# Substitutions in an antibody Fv against a HigA antidote protein

A helical phenylalanine, with a tryptophan beside it, marks this site on the HigA-family addiction module antidote protein of an unclassified Stenotrophomonas. The structures and binding outcomes below are all predictions, with no experimental measurements behind them.

Target sequence: MQTQRRECDETQPPLHPGQILAEDFMGPHRISGRVLACALQVSHSRIFNIVSHRSAITADTALRLARYFNTSPWFWMNLQIRFDLEVAEQQVPHPAVSITPLEPSDDGADDRWDAGAW

Starting Fv: VH: EVQLVESGGGLVQPGGSLRLSCAASGFTFSSYAMNWVRQAPGKGLEWVSWIFLKSRLIYYADSVKGRFTISRDNAKNSLSLQMNSLRDEDTAVYYCARGVHIDMVSTIDVWGQGTTVTVSS VL: DIQMTQSPSSVSASVGDRVTITCRASQGIYNELAWYQQKPGKAPKFLIYAATSLHSGVPSRFSGSGSGTDFTLTISSLQPEDFATYYCLQTLTFPWTFGGGTKVEIK

A model of the two together, with the target as the first chain:
């Protein structure tokens, strides 16, 4: 008896921001995609593609959603960032693991800690 | 009127488990994101976890990821925190807290009175 | 993660004094900052959201200012009930992070 199930858990699909928009915002307020598109002053297809998980939430859409639903625009952009990274990381191994990290630079300064030295 | 009442705190040994509960009343629970925030004795506030309306969107502080599980039951107006693999540094008062979006920003507007968790051998 | 640095860690003041508390974010957070007041043995109390907006029922002697990285909570004329610990919270990105707190004491 030796093997432990270490697992990994790539069984769950990444959460698309359109699912949050449809289920957590539109559904509870009984807002159709048509009504939302009109309220946001965007095309019906833009909303349809987001809630169907075909399109990303862009910064423009995030600003309109934030205004309409009284959220931070960063709420929407952070959902999209999480989704994009989770989708990318489903490729195992991701090609980035073959990249050699840059070695830290030696600037010769001793005991220096300042906000400008990145 | 809006009330959050935590329960389930107590004394537990390192490596043990404990489940906290929070009973919500006076508002439509299912319309608000919920938080756990903790405060170690004599220390500052530390945000622990956040859960959105339908439990599909959840975030944790790095210090608790993989050990703590936030959940909510919208039918029972309750928030829970399952804490496993407890450590000495998890000793704190744990607050249930209501999230809100106001004026295009997120924040916490209502707090419970807290429940005390002590992790000690 | 965004670190929030509060200063001073404590301040001694008399009733009627003007008290200023600062909070600095390790990167820009726009106006995604709130302020809380906590008295010993009590839960925190919501004061200010969006860096500058007073929550309903908060006395007008409290004000918030700043954006980006540098934020200030000011109490224009300290009252006896204002002796407490004050915390800032950033909510731009998860994990949300509090400042370390500033204790306002009687002196």
């Amino acid at each position: 008896m030796q093997t432990q199930r270490r697992e990994c858990d790539e069984t769950q699909p990444p959460l698309h921001p359109g699912q949050i928009l449809a289920e957590d915002f539109m559904g509870p307020h009984r807002i159709s995609g048509r009504v939302l598109a009109c309220a946001l002053q965007v095309s019906h297809s833009r909303i349809f593609n987001i809630v169907s998980h075909r399109s990303a939430i862009t910064a423009d859409t995030a600003l309109r959603l934030a205004r309409y639903f009284n959220t931070s625009p960063w709420f929407w952009m952070n959902l999209q960032i999480r989704f994009d990274l989770e989708v990318a990381e489903q490729q195992v191994p991701h090609p980035a693991v073959s990249i050699t990290p840059l070695e830290p630079s030696d600037d010769g300064a001793d005991d220096r800690w300042d906000a400008g030295a990145w | 009127e809006v009330q959050l009442v935590e329960s389930g705190g107590g004394l537990v040994q390192p490596g043990g488990s404990l489940r906290l509960s929070c009973a919500a009343s006076g508002f439509t629970f299912s319309s608000y994101a919920m938080n756990w925030v903790r405060q170690a004795p004599g220390k500052g506030l530390e945000w622990v976890s956040w859960i959105f309306l339908k439990s599909r969107l959840i975030y944790y502080a790095d210090s608790v990821k993989g050990r703590f599980t936030i959940s909510r039951d919208n039918a029972k107006n309750s928030l829970s925190l399952q804490m496993n693999s407890l450590r000495d540094e998890d000793t704190a008062v744990y607050y249930c807290a209501r999230g809100v979006h106001i004026d295009m920003v997120s924040t916490i507007d209502v707090w419970g009175q807290g429940t005390t968790v002590t992790v000690s051998s | 993660d965004i670190q929030m640095t509060q200063s001073p860690s404590s301040v001694s003041a008399s009733v009627g004094d003007r008290v200023t508390i600062t909070c600095r974010a390790s990167q820009g957070i726009y106006n995604e900052l709130a302020w809380y007041q906590q008295k010993p043995g009590k839960a925190p109390k919501f004061l200010i959201y969006a860096a500058t907006s007073l929550h309903s029922g908060v006395p007008s002697r409290f004000s918030g200012s700043g954006s980006g990285t540098d934020f200030t909570l000011t109490i224009s004329s300290l009252q006896p009930e204002d002796f407490a610990t004050y915390y800032c919270l950033q909510t731009l990105t998860f994990p949300w992070t509090f400042g370390g707190g500033t204790k306002v004491e009687i002196k």

Numbering is sequential along each chain. Each candidate makes one substitution in the template, the best design so far, and is compared with it.

1. Heavy-chain Phe52, in CDR-H2, nestles among target Ile20, Asp24, Phe25 and Phe75. Evaluate F52Y: better binder, worse binder, or equivalent? Result: A far worse binder, by prediction. The candidate cannot be placed reliably on the target. Tyrosine adds only a hydroxyl, so this largely nonpolar pocket probably lacks room or a partner for it.

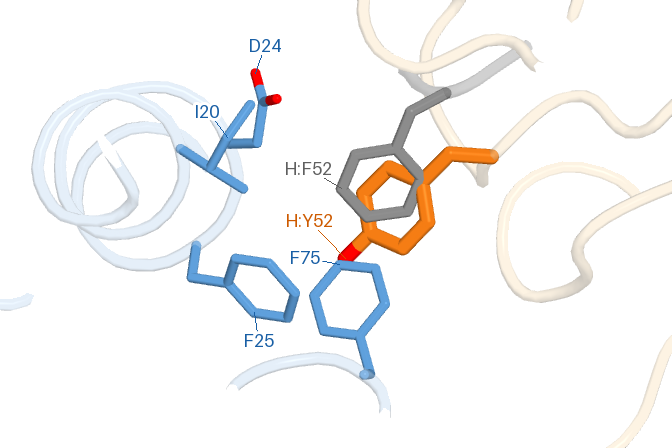
Heavy-chain F52Y is shown with the old side chain gray, the new one orange, and target Ile20, Asp24, Phe25 and Phe75 blue. Throughout, dashed lines are the polar contacts of just the one model drawn; the description keeps to bonds found in a majority of the models.

2. Heavy-chain Leu57, in CDR-H2, lies against target Leu15, Phe75 and Leu79. How would you describe the impact of L57W on binding? Result: Strongly negative, according to the prediction. No dependable binding arrangement emerges. Tryptophan is also hydrophobic, but its rigid double ring is probably too large for a patch that fits leucine.

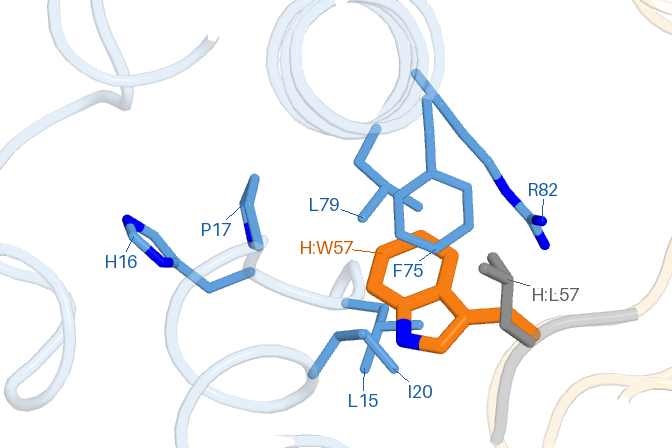
Heavy-chain L57W is overlaid on the template's pose, near target Leu15, Ile20, Phe75 and Leu79.

3. Heavy-chain Leu53, in CDR-H2, rests on target Asp24. How does the L53K candidate bind compared with the template? Result: It is predicted to bind about as well, and the template stands. Lysine only grazes target Asp24 and Phe25. Elsewhere, heavy-chain Lys54 gains a hydrogen bond to the backbone of target Glu23, and heavy-chain His101 meets target Phe75, perhaps offsetting the lost packing.

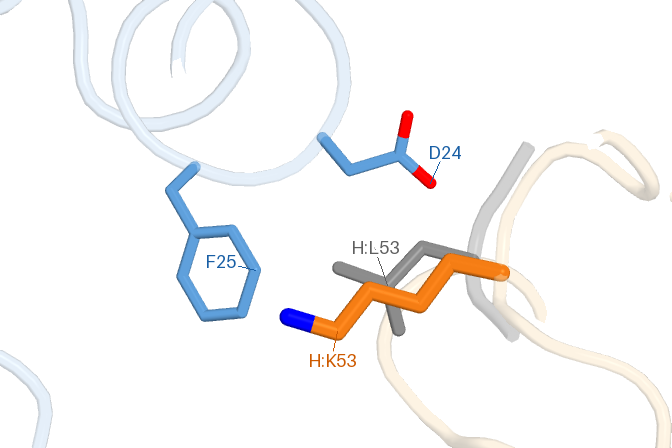
Heavy-chain L53K appears beside target Asp24 and Phe25.

4. Heavy-chain Phe52 holds its ring against target Ile20, Asp24, Phe25 and Phe75. Does F52R make a better, worse or equivalent binder? Result: A much worse predicted binder. Its position on the target is uncertain. Arginine could in principle pair with the aspartate, but putting a charge among the hydrophobic neighbors likely costs more than that would repay.

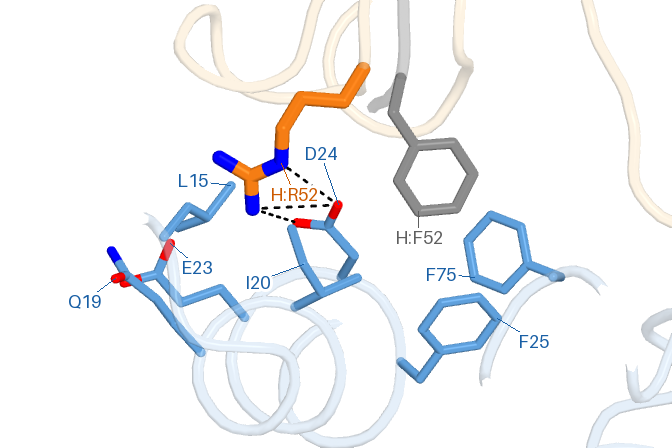
Heavy-chain F52R is drawn among target residues including Ile20, Glu23, Asp24, Phe25 and Phe75.

5. Heavy-chain Tyr59, in CDR-H2, leans on target Arg82. What impact does Y59K have on binding? Result: A large negative one is predicted. There is no trustworthy pose to inspect. An aromatic ring can pack favorably against arginine, whereas lysine presumably loses that surface and brings two positive charges together.

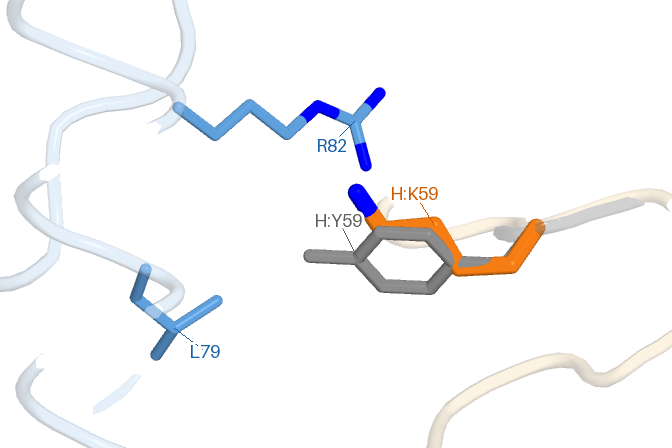
Heavy-chain Y59K is overlaid on the template's pose, with target Leu79 and Arg82.

6. Heavy-chain Lys54, in CDR-H2, touches target Asp24 and hydrogen-bonds to it through its own backbone. How does K54Q compare with the template? Result: Modelled binding is about the same, so lysine stays. Glutamine still lies against Asp24, though without the hydrogen bond. A positive charge seems dispensable here, despite the acidic neighbor.

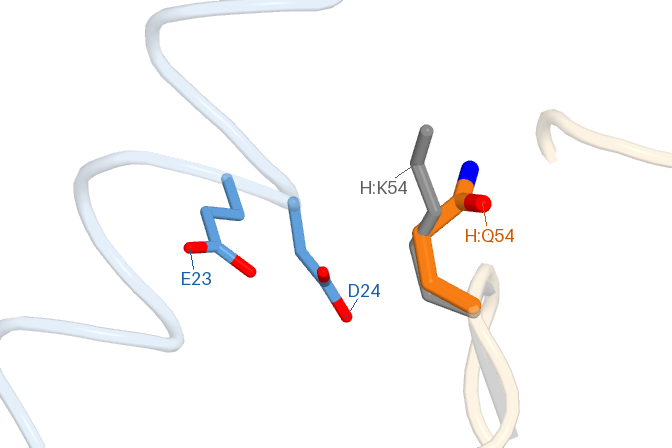
Heavy-chain K54Q is shown with target Glu23 and Asp24.

7. Heavy-chain Ser55, in CDR-H2, makes no lasting contact with the target. Evaluate S55G: better, worse, or equivalent? Result: A better predicted binder, which becomes the template. Glycine has no consistent contact either, so contacts do not explain the gain. It can adopt backbone angles that strain other residues, and may thus ease the turn of this loop.

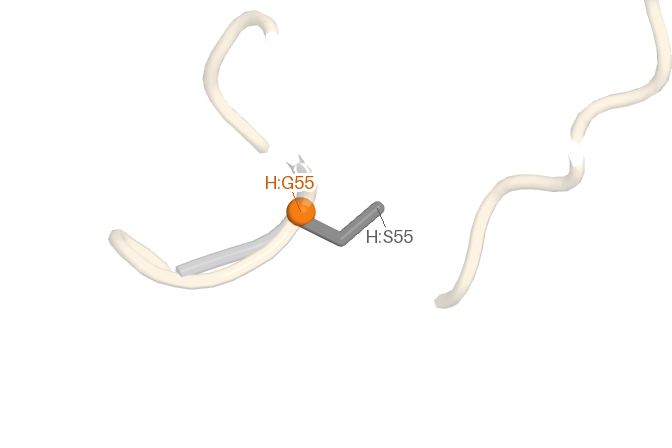
Heavy-chain S55G is shown with no target residue near enough to draw.

8. Heavy-chain His101, in CDR-H3, sits against Thr71 in a target loop. How would you describe the effect of H101Y? Result: Sharply negative for predicted binding, and histidine stays. Tyrosine touches the same threonine, so the contacts leave the loss unexplained. One possibility is that its hydroxyl lands where it cannot be accommodated.

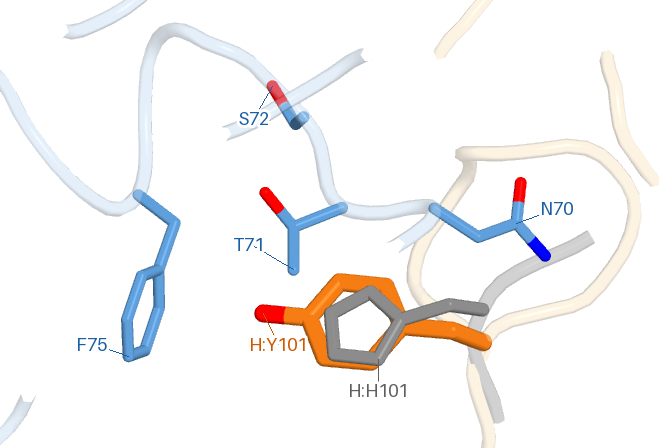
Heavy-chain H101Y appears with target Asn70, Thr71, Ser72 and Phe75.

9. The backbone of heavy-chain Ile58, in CDR-H2, hydrogen-bonds to target Arg82. How does the I58L candidate bind relative to the template? Result: It is expected to bind much as the template does, and is not kept. The hydrogen bond persists, probably because exchanging similar side chains leaves the main chain in place.

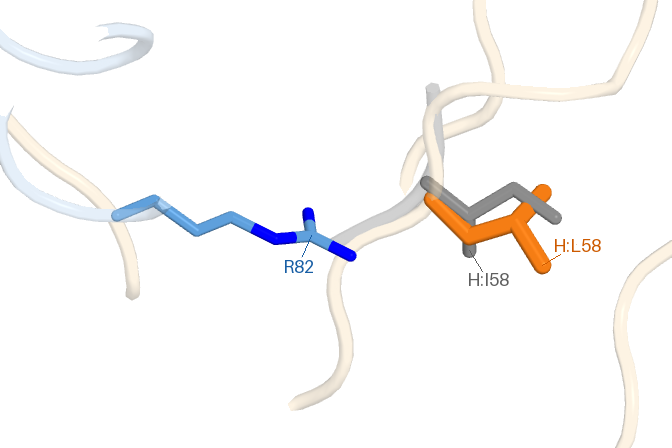
Heavy-chain I58L is drawn beside target Arg82.

10. Light-chain Leu92, in CDR-L3, presses against target Trp74, while its backbone hydrogen-bonds to target Asn78. Is L92I better, worse, or equivalent? Result: Better in computed binding, and the substitution joins the template. Isoleucine keeps both interactions, so no new contact accounts for this. Branching closer to the backbone may steady the loop or fit the tryptophan ring more snugly.

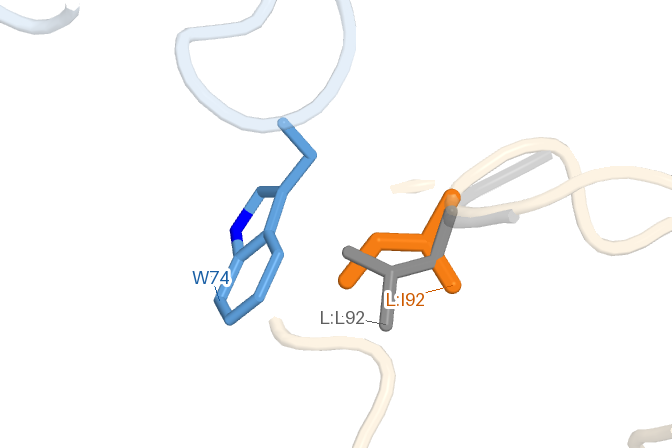
Light-chain L92I is shown next to target Trp74.

11. In the current template, heavy-chain Lys54 simply rests against target Asp24. How would you describe the impact of K54E? Result: Negative for predicted binding, so lysine remains. Glutamate keeps the contact and even makes a backbone hydrogen bond to Asp24. Since neutral glutamine is tolerated, the likely cause is repulsion from target Glu23 and Asp24 rather than loss of the positive charge.

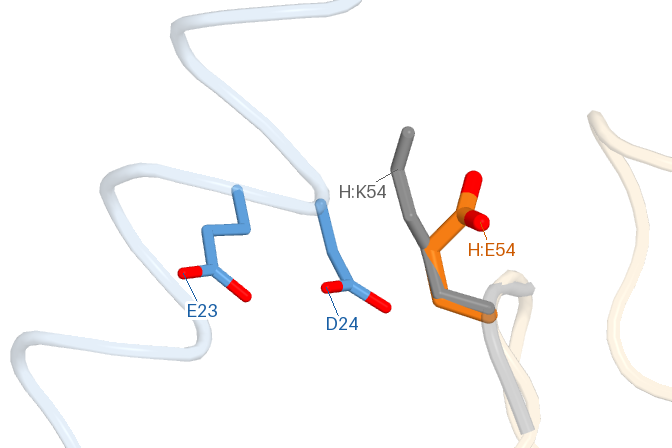
Heavy-chain K54E appears alongside target Glu23 and Asp24.

12. Heavy-chain His101 contacts target Thr71. How does the H101F candidate bind compared with the template? Result: It is predicted to bind more tightly, and becomes the template. Phenylalanine keeps Thr71 and also reaches target Phe75, plausibly extending the hydrophobic cluster around that ring. Tyrosine fares far worse in the same place, which points to its hydroxyl as the liability.

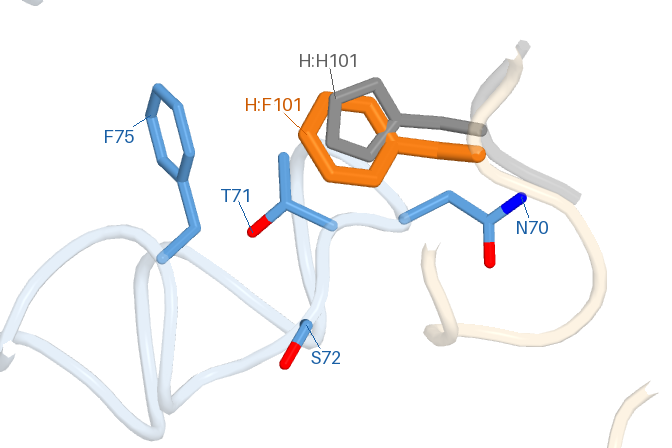
Heavy-chain H101F is drawn with target Asn70, Thr71, Ser72 and Phe75.

13. Heavy-chain Met104, in CDR-H3, lies along target Ala66, Arg67 and Asn70, and its backbone hydrogen-bonds to Asn70. Evaluate M104H: better, worse, or equivalent? Result: About equivalent by prediction, so methionine stays. Histidine touches Arg67 and Asn70, and hydrogen-bonds to Asn70 and to the target backbone at Ala66 and Thr71. Heavy-chain Leu53 also picks up contact with target Asp24. The new bonds may only repay the cost of stripping water from polar groups.

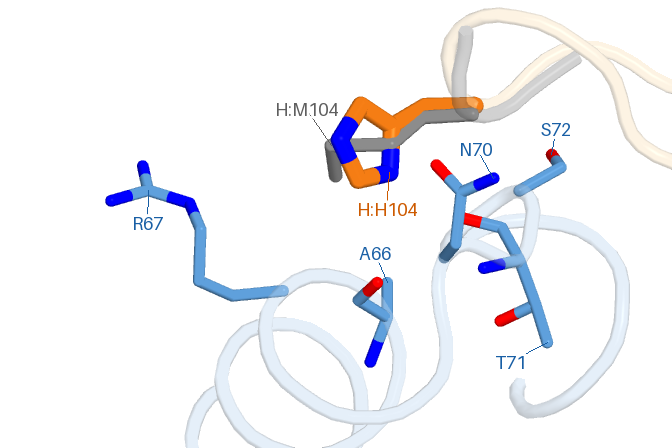
Heavy-chain M104H is shown with target Ala66, Arg67, Asn70, Thr71 and Ser72.

14. Heavy-chain Asp103, in CDR-H3, just brushes target Asn70. What impact does D103G have? Result: A negligible one on modelled binding, leaving the template unchanged. Glycine makes the same glancing contact, suggesting that the aspartate side chain contributes little.

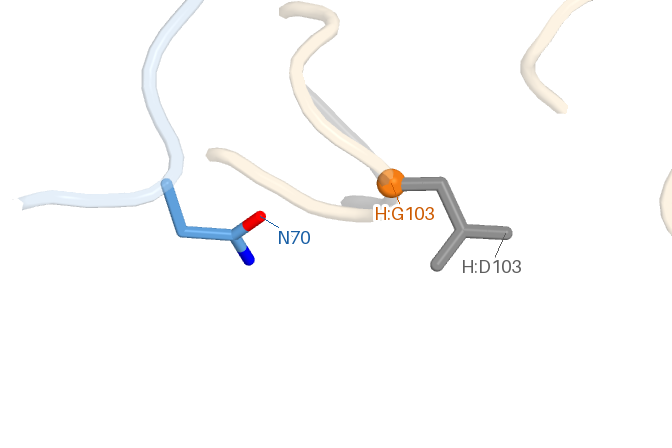
Heavy-chain D103G appears near target Asn70.

15. Heavy-chain Arg56, in CDR-H2, forms a salt bridge with target Glu23. How does R56G bind compared with the template? Result: It is predicted to bind more weakly, and is set aside. Glycine loses the bridge and only skims target Leu15. The missing charge pair is the likely cause, though a looser loop could contribute.

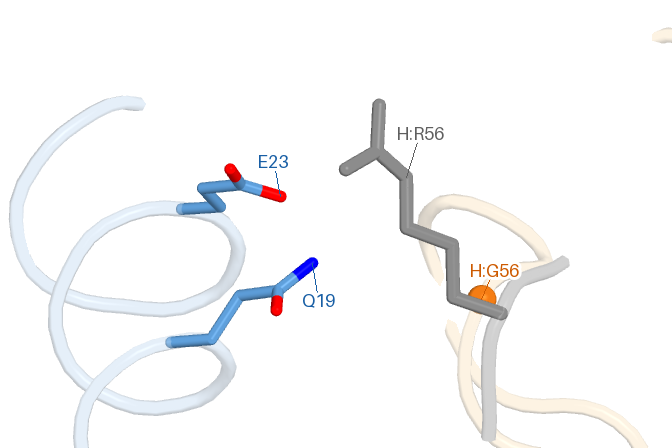
Heavy-chain R56G is drawn with target Gln19 and Glu23.

16. Heavy-chain Arg56 pairs with target Glu23, as before. Is R56N a better, worse or equivalent binder? Result: A worse binder in the prediction, so arginine stays. Asparagine makes only faint contact with target Leu15, Gln19, Ile20, Glu23 and Asp24. Taken with glycine, this suggests that the position needs reach and positive charge, which a short polar side chain cannot supply.

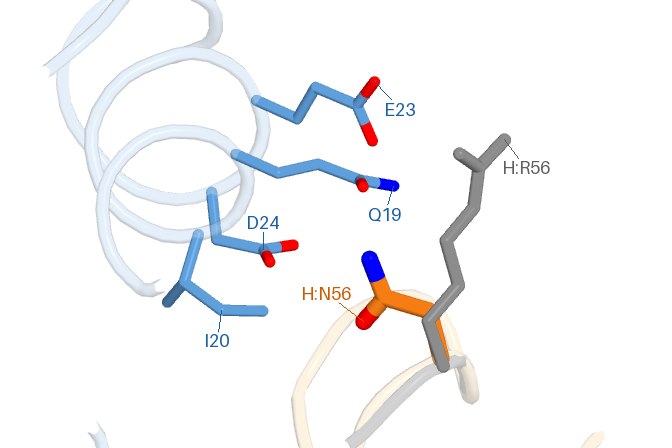
Heavy-chain R56N is shown with target Gln19, Ile20, Glu23 and Asp24.

17. Light-chain Tyr30, in CDR-L1, lies against target Trp74. How would you describe the impact of Y30F? Result: Negligible for predicted binding, and tyrosine is retained. Phenylalanine still meets Trp74, so the ring seems to matter more than the hydroxyl. The Fv settles differently on the target, however, which makes that reading less certain.

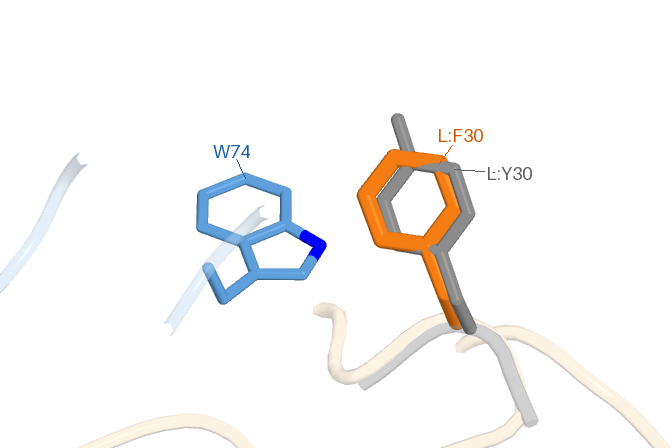
Light-chain Y30F appears beside target Trp74.

The best design overall carries heavy-chain S55G and H101F with light-chain L92I. It is predicted to bind far better than the starting Fv, and its interface is modelled with confidence.

Final Fv: VH: EVQLVESGGGLVQPGGSLRLSCAASGFTFSSYAMNWVRQAPGKGLEWVSWIFLKGRLIYYADSVKGRFTISRDNAKNSLSLQMNSLRDEDTAVYYCARGVFIDMVSTIDVWGQGTTVTVSS VL: DIQMTQSPSSVSASVGDRVTITCRASQGIYNELAWYQQKPGKAPKFLIYAATSLHSGVPSRFSGSGSGTDFTLTISSLQPEDFATYYCLQTITFPWTFGGGTKVEIK

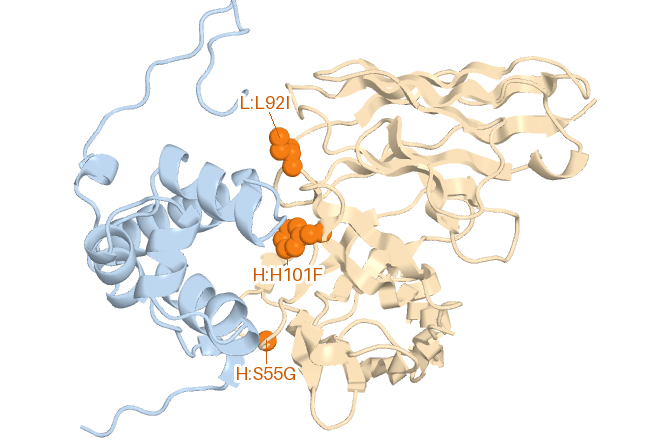
The whole final complex shows the target in pale blue, the Fv in pale orange, and the side chains that differ from the start as orange spheres.

The predictions favor a close-fitting, nonpolar collar around target Phe75, made of heavy-chain Trp50, Phe52, Leu57 and Phe101. Next to it, target Trp74 is well served by an aromatic ring at light-chain position 30 and by isoleucine at light-chain position 92. Glycine is preferred to serine at heavy-chain position 55, perhaps for the shape of the loop.

Around this core, they favor heavy-chain Arg56 paired with target Glu23, and the ring of heavy-chain Tyr59 against target Arg82. The backbones of heavy-chain Ile58, heavy-chain Met104 and light-chain Ile92 hydrogen-bond to target Arg82, Asn70 and Asn78, respectively, while light-chain Glu32 bonds to target Ser72. Heavy-chain positions 53, 58, 103 and 104 each tolerate the one alternative tried.

On the heavy chain, the predictions argue against tyrosine at 52 or 101, arginine at 52, tryptophan's bulk at 57, a short neutral residue at 56, and charges that match their target neighbors, as with glutamate at 54 or lysine at 59.